Interviewer: The target is Migration and invasion enhancer 1: MENIVKNENINVTPQTRVEIEYCNICNSKPQCLELATIIRERIPDAEVVCRSGRRGSFEVQINDTLVHSKLSSLAFPDYEQVVENVRNAKEGRPVQTVAQQPITECVVQ

The starting antibody Fv, numbered sequentially along each chain, is: VH: QVQLVQSGAEVKKPGASVKVSCKASGYTFTDHYMHWVRQAPGQGLEWMGYIFALLGEIKYNEKFKGKATMTSDTSASTAYMELSSLRSDDTAVYYCARSKYIRPVAFNYWGQGTTVTVSS VL: DIVMTQSPSTLSASVGDRVTITCKASQSIDDGLAWYQQKPGKAPKLLISDATKLRSGVPSRFSGSGSGTEFTLTISSLQPDDFATYFCQQEYNNIFTFGQGTKLEIK

This is the structural model for those sequences.
Amino acid sequence: MENIVKNENINVTPQTRVEIEYCNICNSKPQCLELATIIRERIPDAEVVCRSGRRGSFEVQINDTLVHSKLSSLAFPDYEQVVENVRNAKEGRPVQTVAQQPITECVVQ
Amino acid sequence: QVQLVQSGAEVKKPGASVKVSCKASGYTFTDHYMHWVRQAPGQGLEWMGYIFALLGEIKYNEKFKGKATMTSDTSASTAYMELSSLRSDDTAVYYCARSKYIRPVAFNYWGQGTTVTVSS
Amino acid sequence: DIVMTQSPSTLSASVGDRVTITCKASQSIDDGLAWYQQKPGKAPKLLISDATKLRSGVPSRFSGSGSGTEFTLTISSLQPDDFATYFCQQEYNNIFTFGQGTKLEIK
Repeated sequence: MENIVKNENINVTPQTRVEIEYCNICNSKPQCLELATIIRERIPDAEVVCRSGRRGSFEVQINDTLVHSKLSSLAFPDYEQVVENVRNAKEGRPVQTVAQQPITECVVQ
Repeated sequence: QVQLVQSGAEVKKPGASVKVSCKASGYTFTDHYMHWVRQAPGQGLEWMGYIFALLGEIKYNEKFKGKATMTSDTSASTAYMELSSLRSDDTAVYYCARSKYIRPVAFNYWGQGTTVTVSS
Repeated sequence: DIVMTQSPSTLSASVGDRVTITCKASQSIDDGLAWYQQKPGKAPKLLISDATKLRSGVPSRFSGSGSGTEFTLTISSLQPDDFATYFCQQEYNNIFTFGQGTKLEIK
């Protein structure tokens, strides 16, 4: 295993970064911690961070690529699809937006 | 490869308007912030605002409200900034720059800049 | 409004020198700080994000430190390519502010 390609001019960095923004006042922190635990168990060298943020949020970003937005889709992500995207990112494959069914009622505030 | 390509230099007279474009490629346009940054000749950098197309969010630096109007065309992966009622002190290089959605601290890709010159 | 104050405004140094540029925030911004290098006629180039995280492809002689209100950019051994203007930039609650810049000149 050669480390030259990864760090010829750069110090060691985590291979895969996962950032999850959740809504604290919506009590979504438990969902973030659950997803983070699943990711860490399946992909131990992934760096996973849960951060409190916007009202109504549950936003998942992998290596600066947005893979899920609850603010846009009005749904939580499929956790297994998130894990698969983290695996893809670790192995140098493209990540894709996680598909979720939108809320069919458009009256939520 | 992420690339931001801006429209060419403009020479305008006071009172005119100008619209600068920034065409993005190599990433999903709607999923990142697009910022505009001004640099007057020999001066520092000033953040003017951003547009975030996925959520329809636009935020202006208060200094530029009423001067700048930011829009986007998602189908063309292009951001626009229009400057109105131009004055000589609007002469500057205008950059577009991208930041990530979560923790958008850093502008990781920049356009080449568009020089706008306002002179009589 | 958060004001970012860079010091010094101009710094003269020789190849091989260790140089330090400081940014002070008027209030705590946690680690919401980035450093840029800009050469004449060119767009700024990101060096460091989140106060300390070196951008991929940036030489390891560049380092960032600090949190809260005081931040430093250090170049451990100055190279000819490093003579440029350096800017810090903060983010807090999706508001962005640049420092006024530090011009690093050859002595």

Designer: Every structure and binding outcome here is a computational prediction, not a measurement.

Interviewer: What does heavy-chain Lys100Tyr do?

Designer: Computed binding goes down sharply. In CDR-H3, the lysine forms salt bridges with target Glu19 and Asp64 and lies against Gln61. The tyrosine variant has no reliable pose, so blaming the lost charge pairing is an inference.

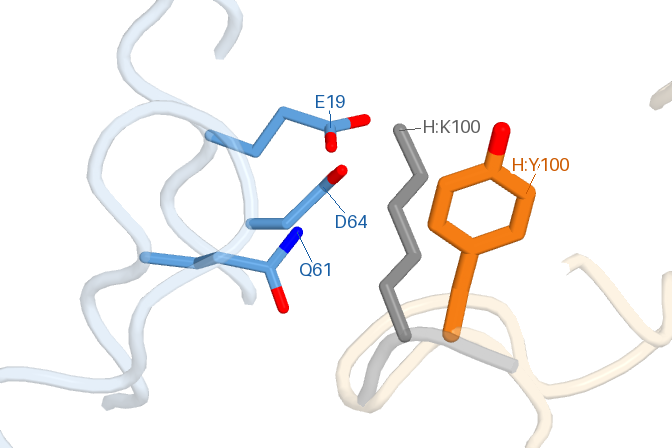
Heavy-chain Lys100Tyr, with the old side chain gray, the new one orange, and target Glu19, Gln61 and Asp64 blue. Throughout, dashed lines are the polar contacts of just the one model drawn; the text goes by what most predictions agree on, which may be fewer bonds.

Interviewer: And heavy-chain Asp31Phe/Tyr33Glu, in CDR-H1?

Designer: It scores below the baseline. Phe31 extends the contact with target Leu66 to Ser72 and Val98, but Glu33 loses the tyrosine's hydrogen bond to target Arg54. The pose shifts, separating heavy-chain His32 from the backbone of target Asp64 and breaking heavy-chain Lys100's salt bridge to target Glu19. Either change could be responsible.

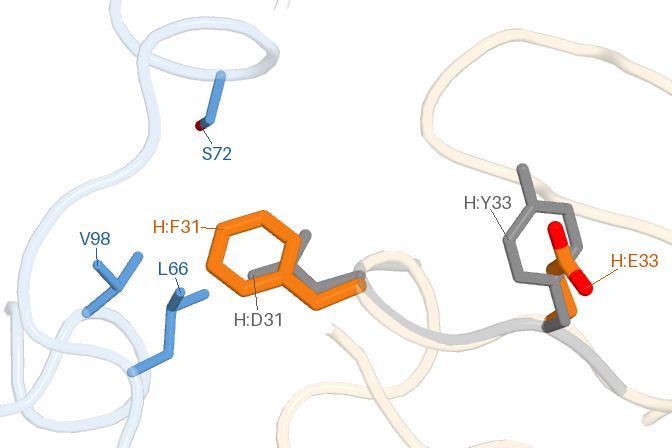
Heavy-chain Asp31Phe/Tyr33Glu with target Leu66, Ser72 and Val98, the old binder overlaid on the new pose.

Interviewer: What about heavy-chain Lys100Arg/light-chain Lys53Arg?

Designer: Computed binding goes up substantially, and both changes enter the baseline. Arg100 keeps the salt bridges to target Glu19 and Asp64 and adds a hydrogen bond to the backbone of Asn63. In CDR-L2, Lys53 only grazes target Glu47, whereas Arg53 rests against target Arg17. Arginine's broad hydrogen-bonding tip may outweigh having both new side chains near the positive Arg17, but neither change can take the credit alone.

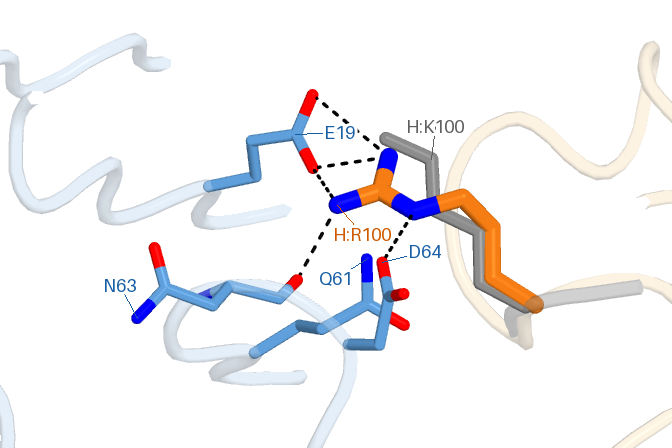
Heavy-chain Lys100Arg with target Glu19, Gln61, Asn63 and Asp64.

Interviewer: How does heavy-chain Ile102Pro fare?

Designer: It scores far below the baseline, with no dependable pose. This CDR-H3 isoleucine sits against target Glu19, Glu59 and Gln61, and its backbone hydrogen-bonds to Gln61. Proline restricts the backbone and lacks an amide hydrogen, which could disrupt that arrangement.

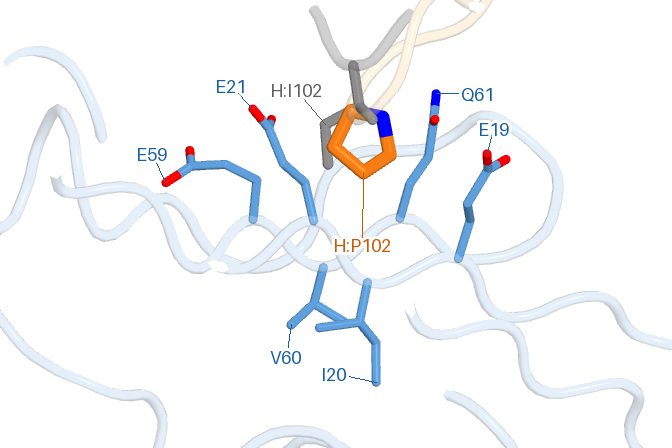
Heavy-chain Ile102Pro with target Glu19, Glu59 and Gln61.

Interviewer: And heavy-chain Ile102Ala?

Designer: Computed binding goes down steeply here too, and the antibody cannot be placed with confidence. Alanine can still make backbone hydrogen bonds, so the position probably also needs enough side chain to cover the target surface.

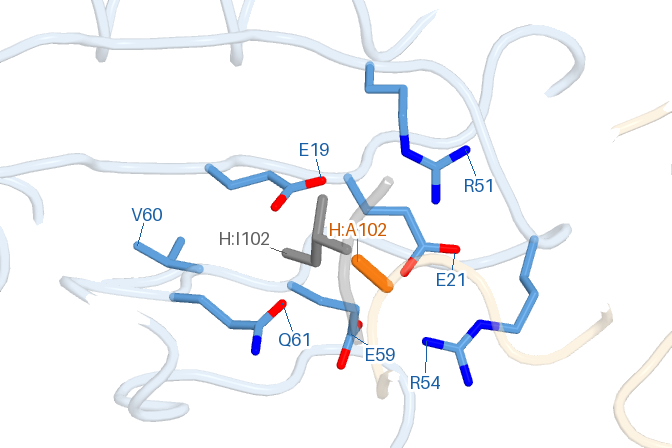
Heavy-chain Ile102Ala with target Glu19, Glu21, Glu59 and Gln61.

Interviewer: What happens next door, with heavy-chain Tyr101Lys?

Designer: That scores far below the baseline. Tyr101 hydrogen-bonds to target Arg54 and Glu59, lies against them and Leu66, and bonds to Gln61 through its backbone. No trustworthy pose emerges for lysine. A flexible, positive chain seems a poor substitute for a polar ring beside target Arg54.

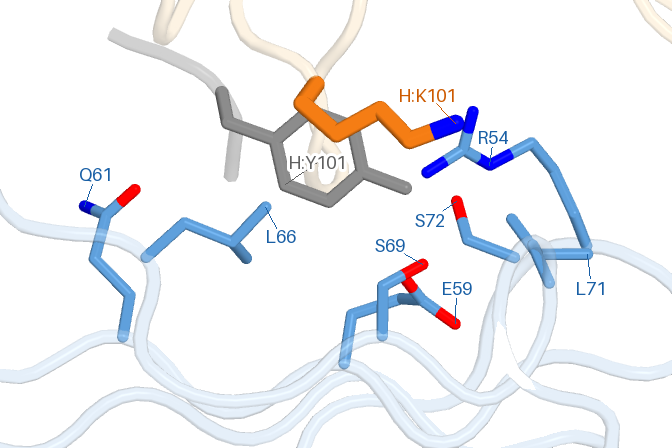
Heavy-chain Tyr101Lys with target Arg54, Glu59, Gln61 and Leu66.

Interviewer: What comes of heavy-chain Arg100Trp/Tyr101Asn?

Designer: Computed binding goes down. Trp100 hydrogen-bonds to target Asp64 but cannot form salt bridges, while Asn101 keeps target Arg54 and Leu66 but loses Glu59 and Gln61. The antibody shifts, pulling heavy-chain Leu55 off target Leu71 and Ser72. New contacts, including a salt bridge from light-chain Arg55 to target Asp64, apparently do not compensate.

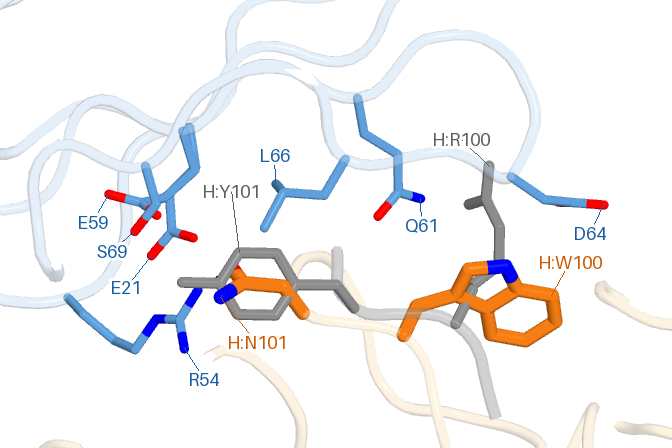
Heavy-chain Arg100Trp/Tyr101Asn with target Arg54, Glu59, Gln61, Asp64 and Leu66.

Interviewer: And heavy-chain Tyr33Trp?

Designer: This step scores below the baseline. Tyr33 only brushes target Arg54 in the current design, and tryptophan does no more. However, heavy-chain Tyr101 stops resting against that arginine, suggesting that the larger ring disturbs a neighbouring contact.

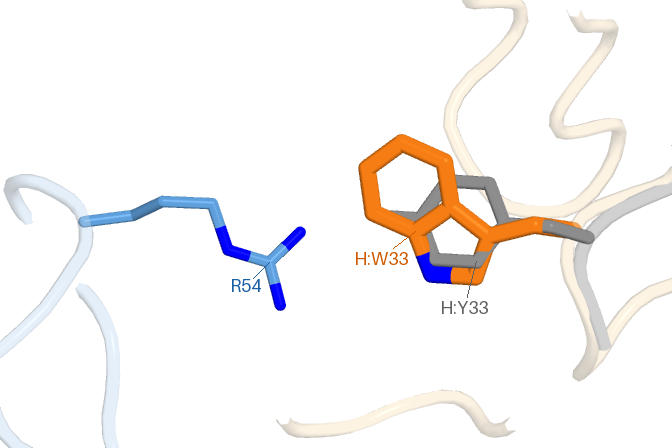
Heavy-chain Tyr33Trp with target Arg54.

Interviewer: What about heavy-chain Ile102Leu?

Designer: Computed binding goes up, and leucine is carried forward. It preserves the contacts with target Glu19, Glu59 and Gln61, including the backbone hydrogen bond, and also reaches Glu21. Heavy-chain Arg100 now settles against target Asp64 as well. Leucine is the same size as isoleucine but branches farther out, which may fit this surface better.

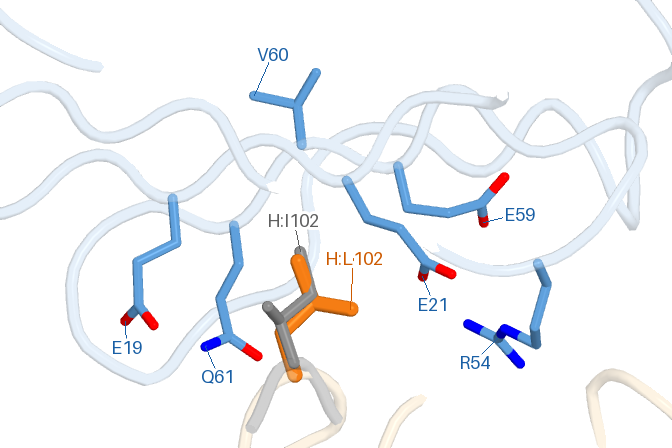
Heavy-chain Ile102Leu with target Glu19, Glu21, Glu59 and Gln61.

Interviewer: How does heavy-chain Arg100Tyr compare?

Designer: It scores below the new baseline. Tyrosine still touches target Asp64 but gives up the salt bridges to it and Glu19. Others form, from heavy-chain Arg98 to target Asp64 and from light-chain Asp31 to target Arg51, while light-chain Asp50 ends up near the like-charged target Glu19. This acidic patch seems to prefer a positive charge at heavy-chain position 100.

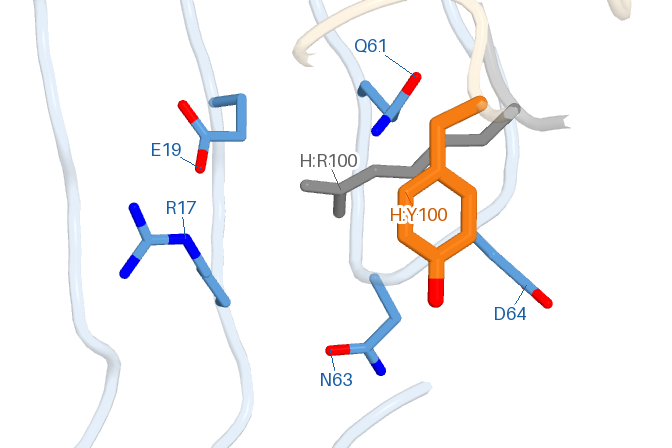
Heavy-chain Arg100Tyr with target Arg17, Glu19, Gln61 and Asp64.

Interviewer: And heavy-chain Tyr101Thr?

Designer: Computed binding goes down. Threonine retains only the backbone hydrogen bond to target Gln61, presumably being too short to span Arg54, Glu59 and Leu66. As the pose moves, heavy-chain Asp31 leaves target Leu66, and heavy-chain Arg100 loses its salt bridge to target Glu19.

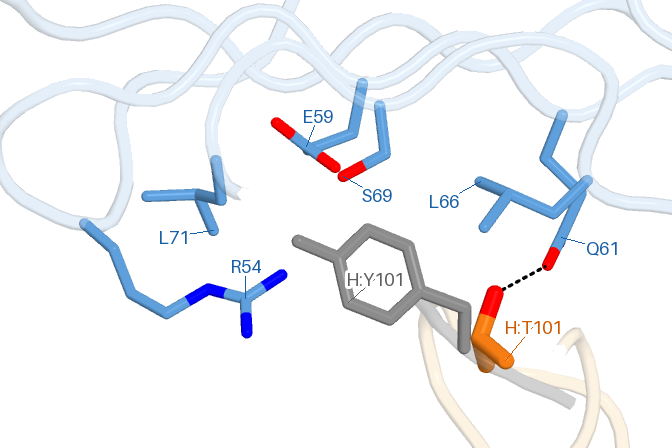
Heavy-chain Tyr101Thr with target Arg54, Glu59, Gln61 and Leu66.

Interviewer: What does heavy-chain Asp31Val/light-chain Asp50Glu do?

Designer: The pair scores above the baseline and is kept. Val31 touches target Leu66 as aspartate does, but a nonpolar side chain plausibly suits leucine better. Glu50, in CDR-L2, maintains a salt bridge with target Arg17, though it sits near the negative Glu19. Heavy-chain Arg100 loses contact with target Gln61. These contacts neither clearly explain the gain nor show which change supplies it.

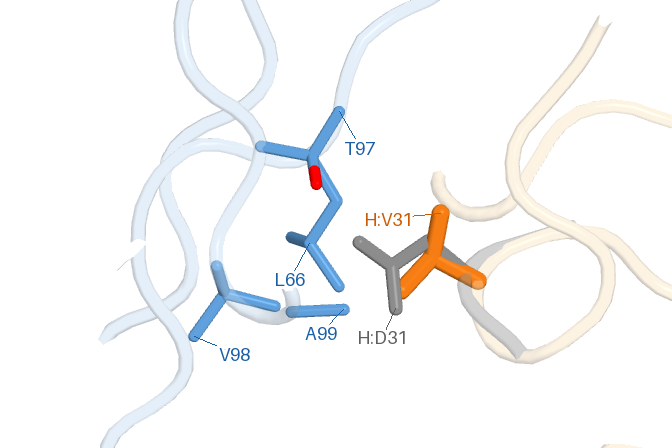
Heavy-chain Asp31Val with target Leu66, Thr97, Val98 and Ala99.

Interviewer: What about heavy-chain Thr28Tyr/Arg98Asn?

Designer: Computed binding is essentially unchanged, so the baseline stays. In CDR-H1, Tyr28 keeps the contact with target Thr97, reaches Ala99 and hydrogen-bonds to Gln100. In CDR-H3, Asn98 loses arginine's faint contact with target Asp64. A baseline salt bridge between light-chain Arg53 and target Glu47 also disappears, so gains and losses may cancel.

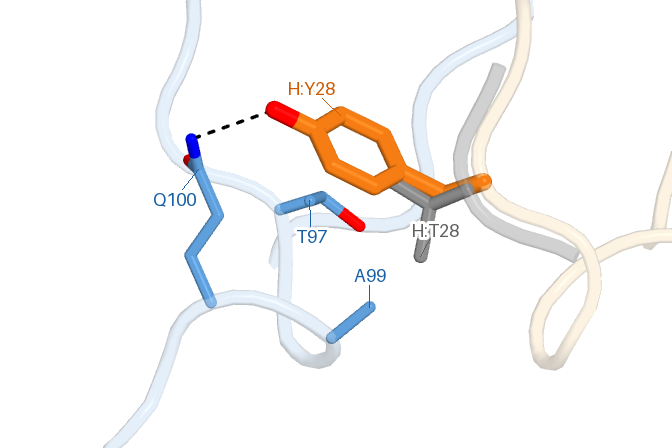
Heavy-chain Thr28Tyr with target Thr97, Ala99 and Gln100.

Interviewer: How does heavy-chain Tyr101Lys behave on this baseline?

Designer: It scores far below it, again without a reliable pose. The changes adopted since its earlier appearance do not seem to make tyrosine's hold on target Arg54, Glu59 and Leu66 dispensable.

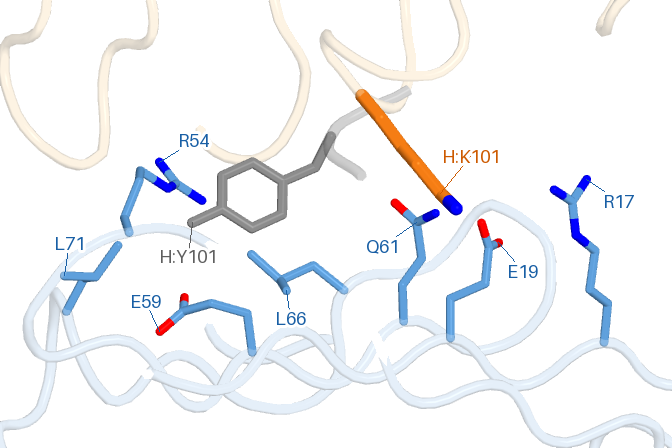
Heavy-chain Tyr101Lys overlaid on the earlier design's pose, with target Arg54, Glu59, Gln61 and Leu66.

Interviewer: And heavy-chain His32Phe/Tyr101Asn?

Designer: Computed binding goes down a long way. Phe32, in CDR-H1, trades a marginal contact with target Asp64 for one with Leu66. Asn101 again holds target Arg54 and Leu66 but loses Glu59 and Gln61, and a shifted pose takes heavy-chain Leu55 off target Leu71 and Ser72. Both Asn101 variants share this pattern, which implicates asparagine without isolating it.

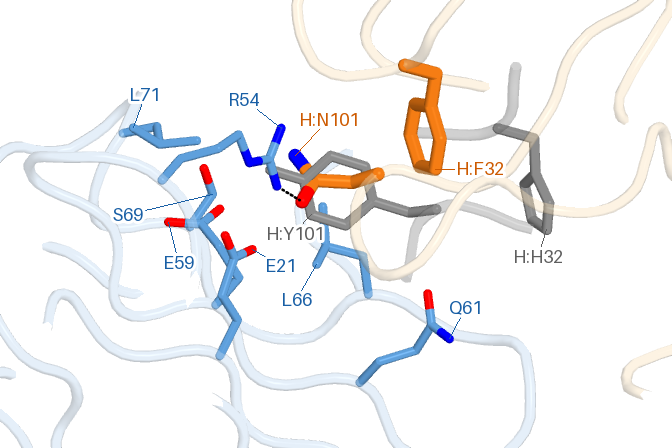
Heavy-chain His32Phe/Tyr101Asn with target Arg54, Glu59, Gln61, Leu66 and Leu71.

Interviewer: What happens with heavy-chain Arg100His/light-chain Arg53His?

Designer: This step scores far below the baseline, and its pose is too uncertain to read. Arg100 forms salt bridges with target Glu19 and Asp64, and Arg53 with target Glu47. Histidine is shorter and mostly uncharged at neutral pH, so it probably cannot sustain those pairings.

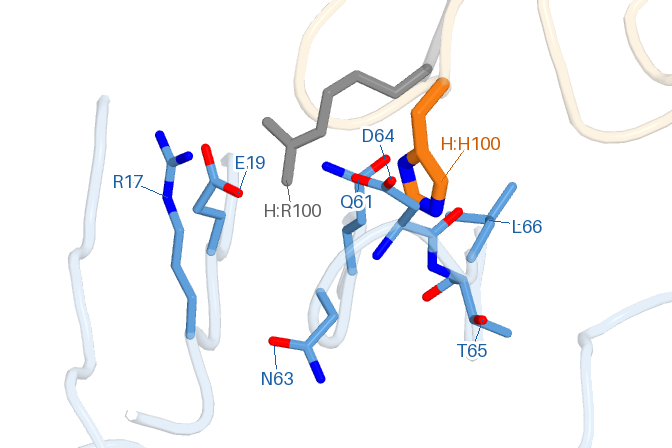
Heavy-chain Arg100His overlaid on the earlier design's pose, with target Arg17, Glu19, Asn63 and Asp64.

Interviewer: Which design ranks best overall?

Designer: The one carrying heavy-chain Asp31Val/Lys100Arg/Ile102Leu and light-chain Asp50Glu/Lys53Arg. It scores far above the start, with a confidently predicted interface. Its sequence is: VH: QVQLVQSGAEVKKPGASVKVSCKASGYTFTVHYMHWVRQAPGQGLEWMGYIFALLGEIKYNEKFKGKATMTSDTSASTAYMELSSLRSDDTAVYYCARSRYLRPVAFNYWGQGTTVTVSS VL: DIVMTQSPSTLSASVGDRVTITCKASQSIDDGLAWYQQKPGKAPKLLISEATRLRSGVPSRFSGSGSGTEFTLTISSLQPDDFATYFCQQEYNNIFTFGQGTKLEIK

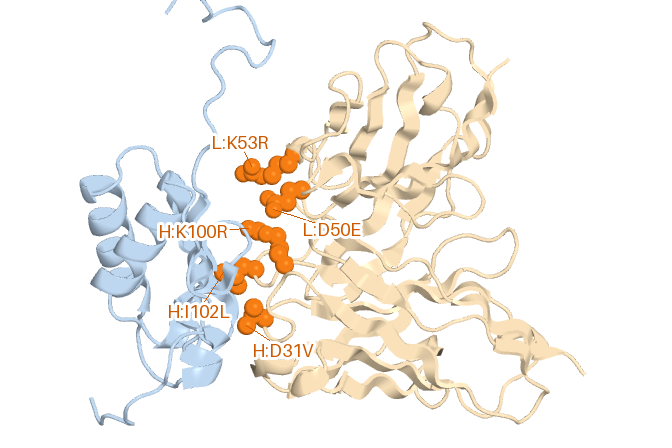
The whole final complex, with the target pale blue, the binder pale orange, and side chains that differ from the start as orange spheres.

Interviewer: So what does this target want from a binder?

Designer: The predictions favor an interface centred on heavy-chain positions 100 to 102. Position 100 calls for a long, positive side chain to meet target Glu19 and Asp64, with arginine in the best design. Position 101 favors tyrosine, spanning target Arg54, Glu59 and Leu66. Position 102 suits a bulky aliphatic residue, leucine over isoleucine, with its backbone free to bond to target Gln61.

Around that core, the favored design sets heavy-chain Val31 against target Leu66, and heavy-chain Leu54 and Leu55 against the target helix bearing Leu71 and Ser72. Light-chain Glu50 and Arg53 pair with target Arg17 and Glu47, respectively. Support for these is weaker, since none is tested alone.

The predictions argue against aromatic residues at heavy-chain position 100, lysine or small polar residues at 101, proline or alanine at 102, and tryptophan at 33. Extra contacts at the edge do not reliably raise computed binding when existing salt bridges are lost along the way.